# Side chains at the interface: a minibinder for a NusG-like domain

The starting design is a 63-residue minibinder with three helices, set against a bacterial NusG-like N-terminal domain-containing protein.

Target: MMSPSTPSDLERSDLAREETPSVSDARCVPHWYVVRTRSRHEKVVRDQLIGREVETFLPLVERWSRWKDRRKKVAFPLFPGYCFARFPLVERLRVLNTVGVADLVGMCGRPEPVPDTEIEAIQLLAKTRLQYDPHPFLSEGMEVEVVRGPLAGVRGKLLRKDRMTRLVLAVTLIRQAAIVEVHPADVVHVGHP

Starting design: QDYLNDESFEQLIRLLERYPPTEAIRLLFRARGFYLNDEQAEILYRVFKIFLRAYEERKRRRQ

Co-folded model of the target and the binder:
Amino acid sequence: MMSPSTPSDLERSDLAREETPSVSDARCVPHWYVVRTRSRHEKVVRDQLIGREVETFLPLVERWSRWKDRRKKVAFPLFPGYCFARFPLVERLRVLNTVGVADLVGMCGRPEPVPDTEIEAIQLLAKTRLQYDPHPFLSEGMEVEVVRGPLAGVRGKLLRKDRMTRLVLAVTLIRQAAIVEVHPADVVHVGHP
Amino acid sequence: QDYLNDESFEQLIRLLERYPPTEAIRLLFRARGFYLNDEQAEILYRVFKIFLRAYEERKRRRQ
Repeated sequence: MMSPSTPSDLERSDLAREETPSVSDARCVPHWYVVRTRSRHEKVVRDQLIGREVETFLPLVERWSRWKDRRKKVAFPLFPGYCFARFPLVERLRVLNTVGVADLVGMCGRPEPVPDTEIEAIQLLAKTRLQYDPHPFLSEGMEVEVVRGPLAGVRGKLLRKDRMTRLVLAVTLIRQAAIVEVHPADVVHVGHP
Repeated sequence: QDYLNDESFEQLIRLLERYPPTEAIRLLFRARGFYLNDEQAEILYRVFKIFLRAYEERKRRRQ
């Protein structure tokens, strides 16, 4: 407990007029904190904390791919390995003793409170869809060359990115254009000719 | 793939040396396939400051 100074007897009576020592009151005030979880335990930790009557928020967002409008994405933790919990620091052991909890994020051994306005902003962010392209360095219209597989050596133009793991190319085979689907690891960008 | 690991925090530190904060966040996420608008990047930066401070403290303690 930090005591900035022992006040003189007169100053001590001024502090007594405040009715209670207020130093420990801050640890009794609930604040939001960041809970670091073991890998892939975010939902398990959320559910256990809720069952222990700790207010908890796990922001989940939906990934969305513009190439496949019918594909429904599974919601994922916006902050993998983390969730948020609201509690007073005097109750921190209840949180820390929860299976899957690694620690509380903070500085110099002290958990850092998250302002309510930041939690509200994260709630808004969690309602959005994140635009996702798993191969951001390959753009539609690029000339690419297939470097592995039965089409190795074939050059084509990237028409679109289909599915999260596949590319659709326009290639010329035997003087005819063909549409082929290849894995991104099997092509390279051909620099501008 | 995870933007909250030590490698990603080091990358963000380097980006912050060259770019404004929201652009640094957009670049970090773009490299992982995510396109962020300005509002999304601002919110993420504010939260990432908490993570980044904690990372830098852990890094100092290991030395």

The binder's third helix lies across a hydrophobic surface that includes the target's Leu78, Phe79, Ile122 and Leu125, and forms salt bridges with its Glu112 and Glu118. The binder's N-terminal loop sits near target Pro80, while the loop from Gly33 to Tyr35 makes backbone hydrogen bonds with target Gln131 and Asp133.

All structures and outcomes here are computed, and none is measured. Each variant is built from the running best, and every swap is in the binder.

## 1. Tyr3 to Ala, Arg61 to Ala

This variant, set against the starting design, is predicted to be a weaker binder. In the N-terminal loop, Tyr3 packs against target Leu78 and Pro80 and hydrogen-bonds to the Leu78 backbone, whereas alanine only grazes Ser39 and Pro80. Arg61, on the third helix, has little contact to lose. The missing ring is a plausible cause, but the pair leaves that unproven.

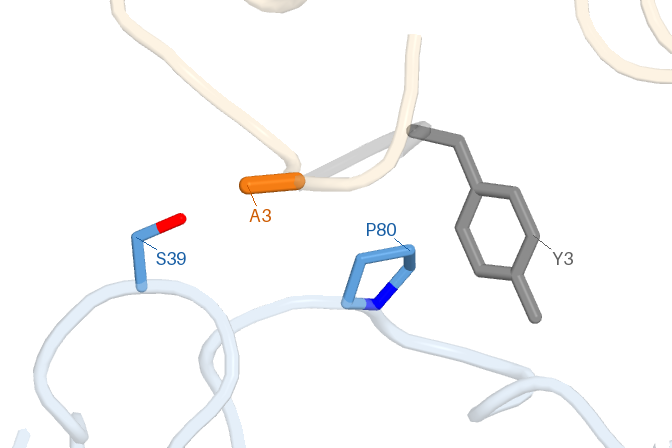
Tyr3 to Ala near target Ser39 and Pro80, with the old side chain gray, the new one orange and target residues blue. Here and below, any dashes link polar atoms that lie close in one sampled model; the description keeps to bonds found in a majority of the models.

## 2. Leu36 to Met, Gln40 to Ser

With these swaps in place, the binder is expected to underperform the running best. Met36, in the loop, settles against target Leu130, which leucine only brushes. On the third helix, Ser40 still meets target Leu125 but lacks glutamine's hydrogen bond to Thr128. Serine may be too short, though either swap could be responsible.

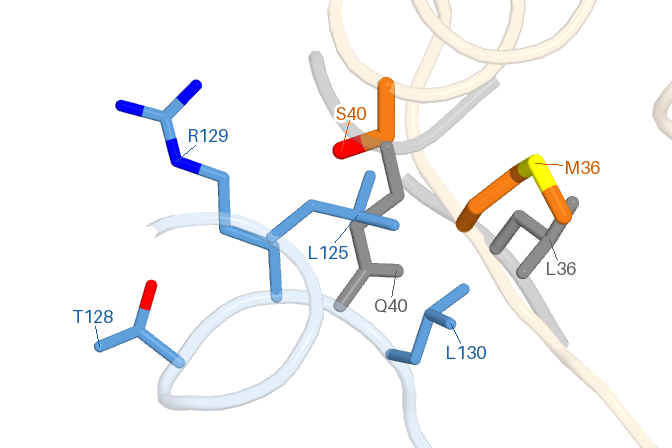
Leu36 to Met and Gln40 to Ser, with target Leu125, Thr128, Arg129 and Leu130.

## 3. Tyr3 to Ile

Incorporating Ile3 is predicted to reduce affinity. Isoleucine cannot make tyrosine's side-chain hydrogen bond and only skims target Val61, Arg63, Phe76 and Pro80. The binder's Ile43 also loses its packing against target Ile122 and Leu125. In the starting pose, at least, tyrosine seems to help seat the binder.

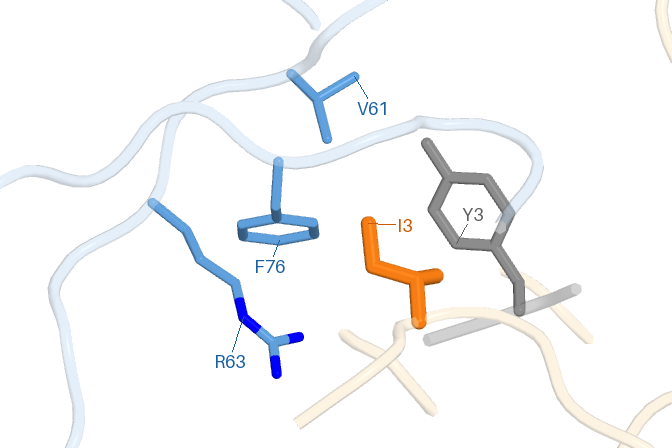
Tyr3 to Ile beside target Val61, Arg63 and Phe76.

## 4. Leu4 to Lys, Ala54 to Lys

The double lysine variant is modelled as a far weaker binder than the running best, and no reliable placement emerges. Leu4 normally rests on target Phe79 and Tyr82, while Ala54, on the third helix, lies at the edge of target Val105, Gly106 and Met107. Burying a charge in either largely nonpolar spot could be costly.

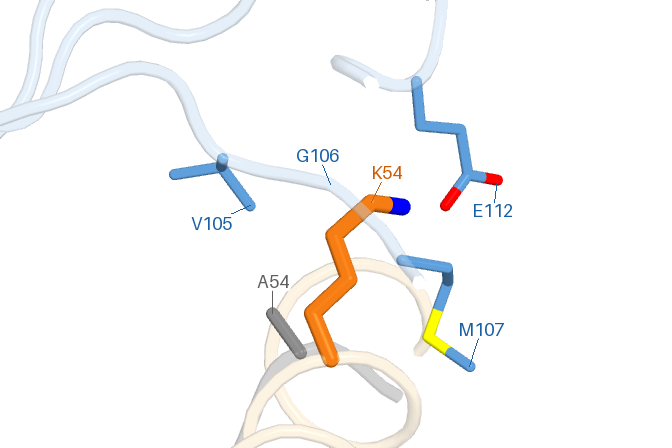
Ala54 to Lys, with target Val105, Gly106, Met107 and Glu112.

## 5. Phe51 to Ile

With Ile51 in place, the binder is predicted to outperform the running best. This third-helix position keeps its packing against target Phe79 and Tyr82 but lets go of Val34. The pose shifts: binder Phe9, Phe29 and Phe34 gain contacts with target Tyr82, Leu78 and Val61, respectively, while binder Leu4 and Ile50 lose some. A smaller side chain may let the whole binder settle better. Ile51 is carried forward.

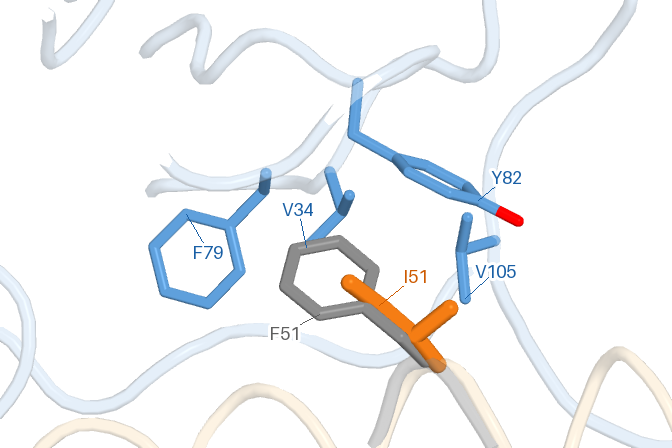
Phe51 to Ile among target Val34, Phe79, Tyr82 and Val105.

## 6. Ile51 to Tyr

Incorporating Tyr51 is expected to reduce affinity sharply. Isoleucine nestles against target Phe79 and Tyr82, but tyrosine yields no dependable pose. Since phenylalanine does fit, the likely trouble is the added hydroxyl, which brings length and polarity to a snug hydrophobic site.

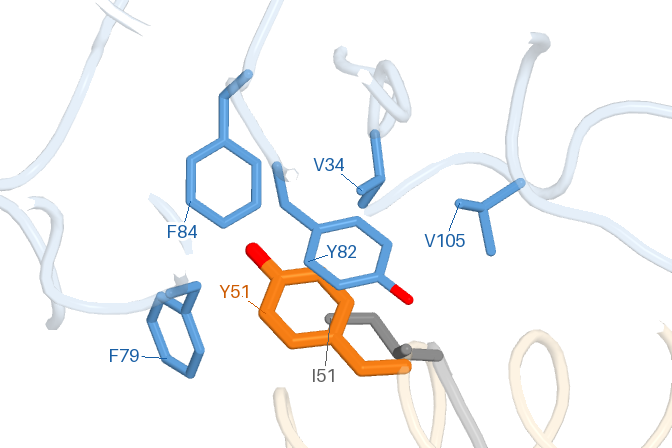
Ile51 to Tyr, with target Val34, Phe79, Tyr82, Phe84 and Val105.

## 7. Leu44 to Ala

The Ala44 variant, set against the running best, is predicted to bind far more weakly. From the third helix, leucine reaches target Leu78, Phe79 and Leu125, whereas alanine scarcely reaches Phe79. A lone methyl group probably leaves a gap in the middle of the interface.

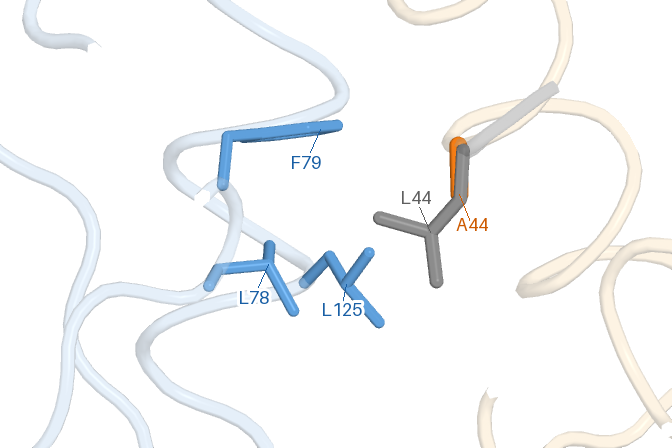
Leu44 to Ala facing target Leu78, Phe79 and Leu125.

## 8. Gln1 to Tyr, Tyr3 to Gln, Phe9 to Ile

With all three in place, the binder is predicted to roughly match the running best. Tyr1 gains packing against target Arg40, while Gln3 gives up target Phe76 and Ile9, on the first helix, loosens from target Tyr82. The pose shifts, and gains may offset losses. None of the swaps is kept.

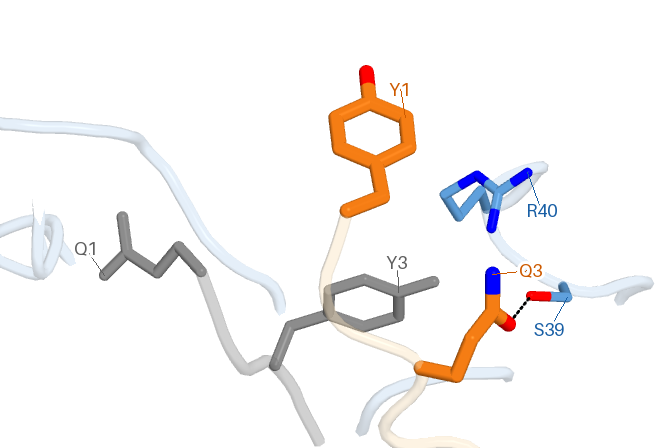
Gln1 to Tyr and Tyr3 to Gln near target Ser39 and Arg40.

## 9. Phe29 to Tyr, Ile50 to Arg

Incorporating this pair is predicted to boost affinity. On the second helix, Tyr29 retains the ring contact with target Leu78 and adds a hydrogen bond to its backbone. On the third, Ile50 merely leans on target Glu112, whereas arginine forms salt bridges with Glu112 and Glu118 and lies against Val114. Both changes suit their surroundings, so the credit cannot be divided. Both are carried forward.

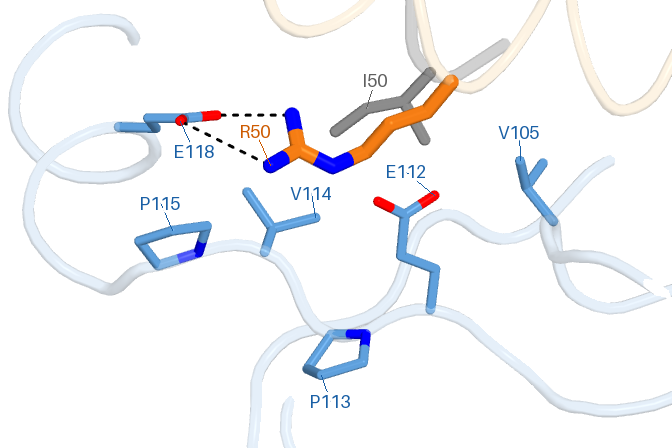
Ile50 to Arg, with target Val105, Glu112, Pro113, Val114, Pro115 and Glu118.

## 10. Gln1 to Ser, Val47 to Ile, Phe48 to Met

This variant is modelled as a stronger binder than the running best. Position 1 has no lasting contact either way. On the third helix, Ile47 keeps valine's target partners, Phe79, Phe84 and Ile122, and Met48 keeps Phe79. Elsewhere, binder Ile51 gains target Val34 and binder Tyr3 gains target Glu42. The hydrophobic surfaces may fit more closely, but no single swap is isolated. All three are carried forward.

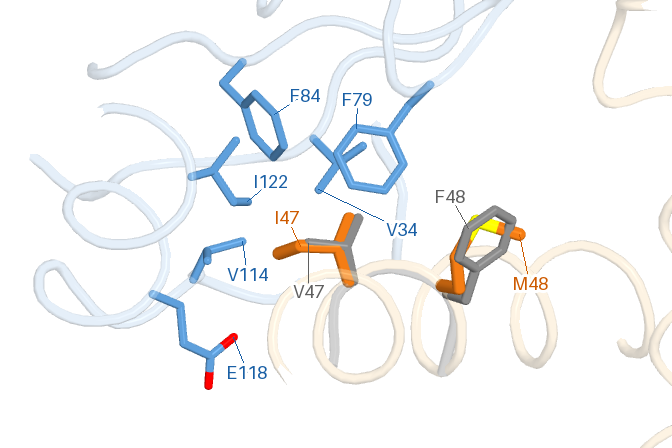
Val47 to Ile and Phe48 to Met, with target Val34, Phe79, Phe84, Val114, Glu118 and Ile122.

## 11. Tyr3 to Ala, Ile51 to Leu

With Ala3 and Leu51 in place, the binder is expected to perform about as well as the running best. Tyr3 by now lies among target Ser39, Arg40, Glu42, Phe76, Pro80 and Gly81, hydrogen-bonding to Glu42 and the Arg40 backbone; alanine loses nearly all of this. Leu51 keeps target Val34 and Tyr82 and adds Val105. Either leucine compensates or Tyr3 now matters less than its contacts suggest. Neither swap is kept.

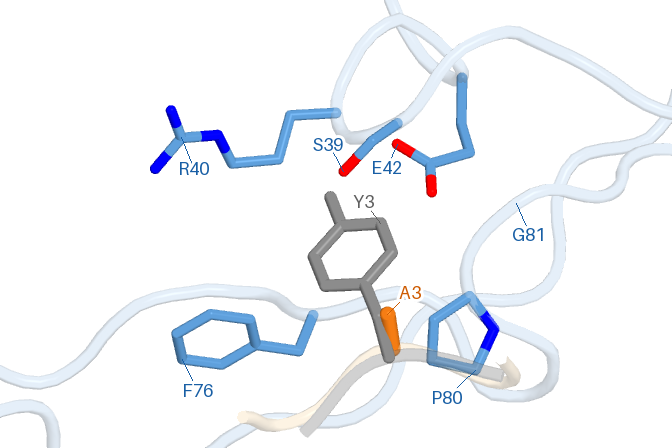
Tyr3 to Ala, with target Ser39, Arg40, Glu42, Phe76, Pro80 and Gly81.

## 12. Leu4 to Phe

Incorporating Phe4 leaves predicted affinity about the same. In the running best, leucine contacts target Phe79, Pro80 and Tyr82, while phenylalanine keeps only Pro80. The contacts do not explain why this costs so little. Leu4 stays.

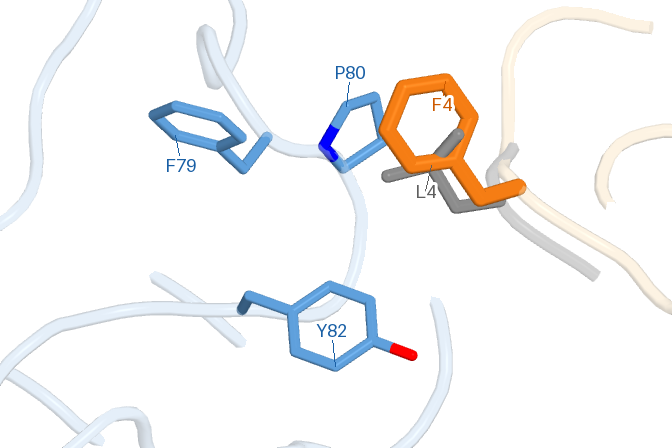
Leu4 to Phe beside target Phe79, Pro80 and Tyr82.

## 13. Thr22 to Ala

The Ala22 variant is predicted to be roughly equivalent to the running best. This second-helix position makes no sustained target contact with either side chain, which probably explains the tolerance. Thr22 stays.

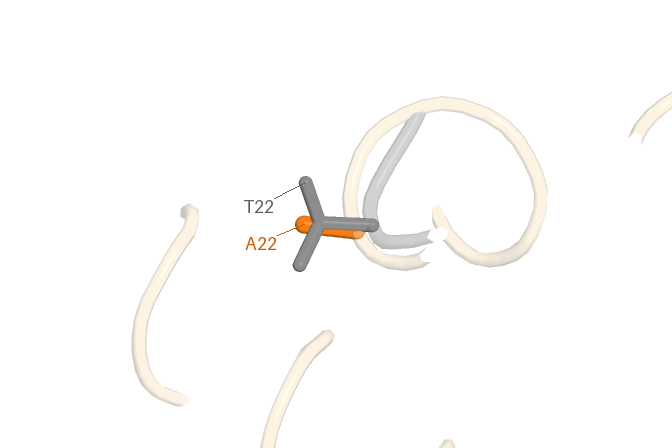
Thr22 to Ala, with no target residue close enough to draw.

## 14. Leu36 to Phe, Ile43 to Val

With this pair in place, the binder is modelled as about level with the running best. Phe36 adds target Leu125 to leucine's contact with Leu130. Val43, on the third helix, drops Leu125 but retains target Ala121 and Ile122. One side chain may cover what the other vacates. Neither swap is kept.

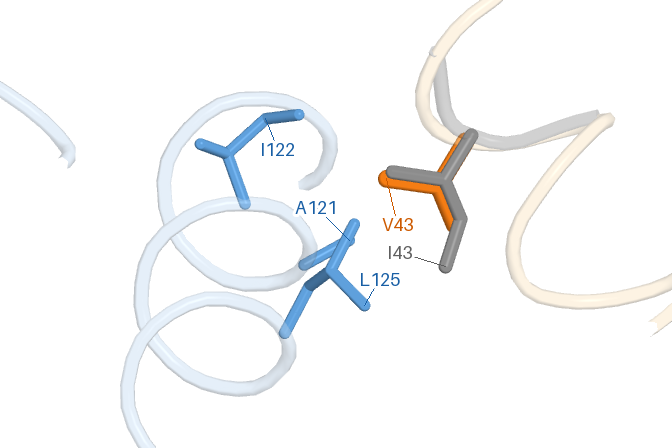
Ile43 to Val against target Ala121, Ile122 and Leu125.

## 15. Tyr3 to Ala, Arg18 to Glu, Thr22 to Ala

Incorporating these swaps is not expected to alter affinity appreciably. Positions 18 and 22, on the first and second helices, stay clear of the target. Ala3 again retains only a faint touch on target Pro80. With no Leu51 to compensate, this suggests that the improved interface depends little on Tyr3. The running best is unchanged.

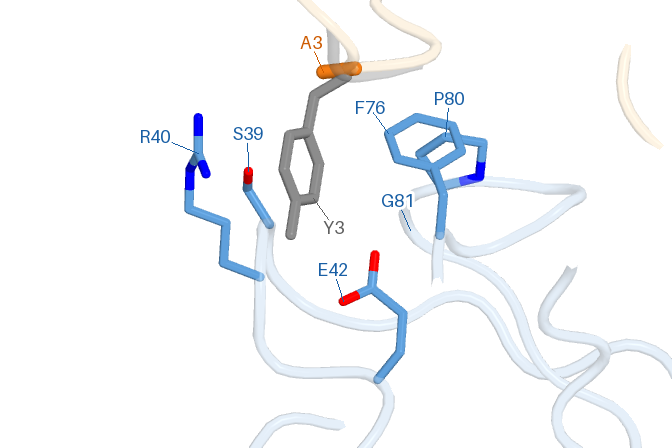
Tyr3 to Ala beside target Ser39, Arg40, Glu42, Phe76, Pro80 and Gly81.

## 16. Phe34 to Ile, Leu44 to Val

This variant is predicted to bind about as well as the running best. In the loop, Ile34 keeps target Tyr132 but loses Val61, Arg63 and Leu130. Val44 loses target Leu78 and Leu125 yet, unlike alanine, still packs against Phe79. That contact may be the essential one, although the surrounding design has also changed since alanine was tried. Neither swap is kept.

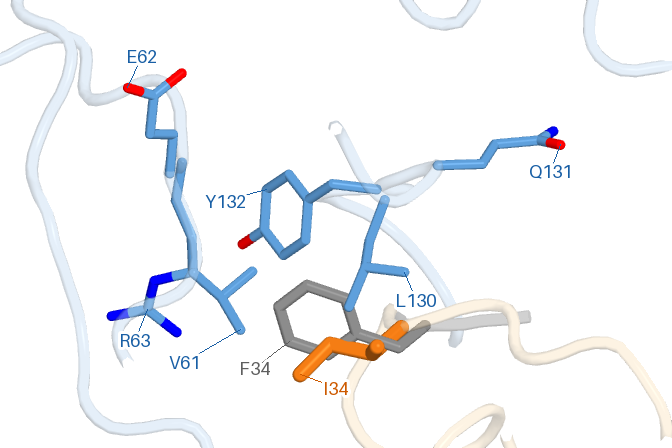
Phe34 to Ile, with target Val61, Glu62, Arg63, Leu130, Gln131 and Tyr132.

## What the target wants from a binder

The overall best is variant 10, predicted to bind far better than the start, with a confidently modelled interface. It carries Ser1, Tyr29, Ile47, Met48, Arg50 and Ile51.

Final design: SDYLNDESFEQLIRLLERYPPTEAIRLLYRARGFYLNDEQAEILYRIMKRILRAYEERKRRRQ

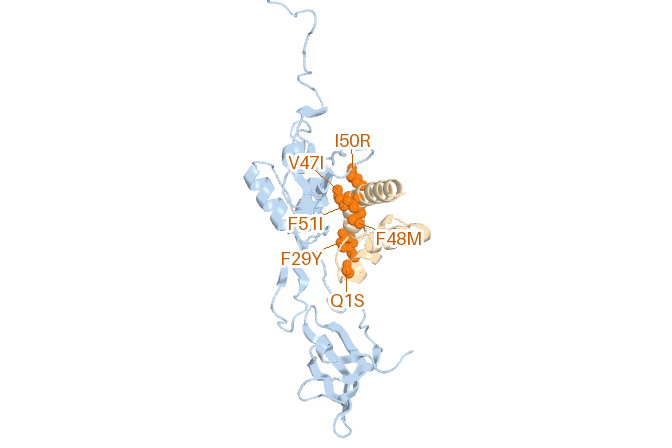
The final complex, with the target pale blue, the binder pale orange and side chains that differ from the start as orange spheres.

The predictions favor a third helix that presents nonpolar side chains to the surface around target Phe79, Tyr82 and Ile122. The clearest preferences are an aliphatic residue at binder position 51 and one large enough to reach target Phe79 at position 44. Binder Ile43, Ile47 and Met48 complete this face.

Around it, the favored design pairs Arg50 and Arg53 with the target's glutamates, directs Tyr29 to the backbone of target Leu78, and retains backbone hydrogen bonds to target Gln131 and Asp133. The binder's Tyr3 appears useful in the starting pose but dispensable later.

The predictions argue against tyrosine at binder position 51, alanine at 44, lysines at 4 and 54 together, and Met36 paired with Ser40.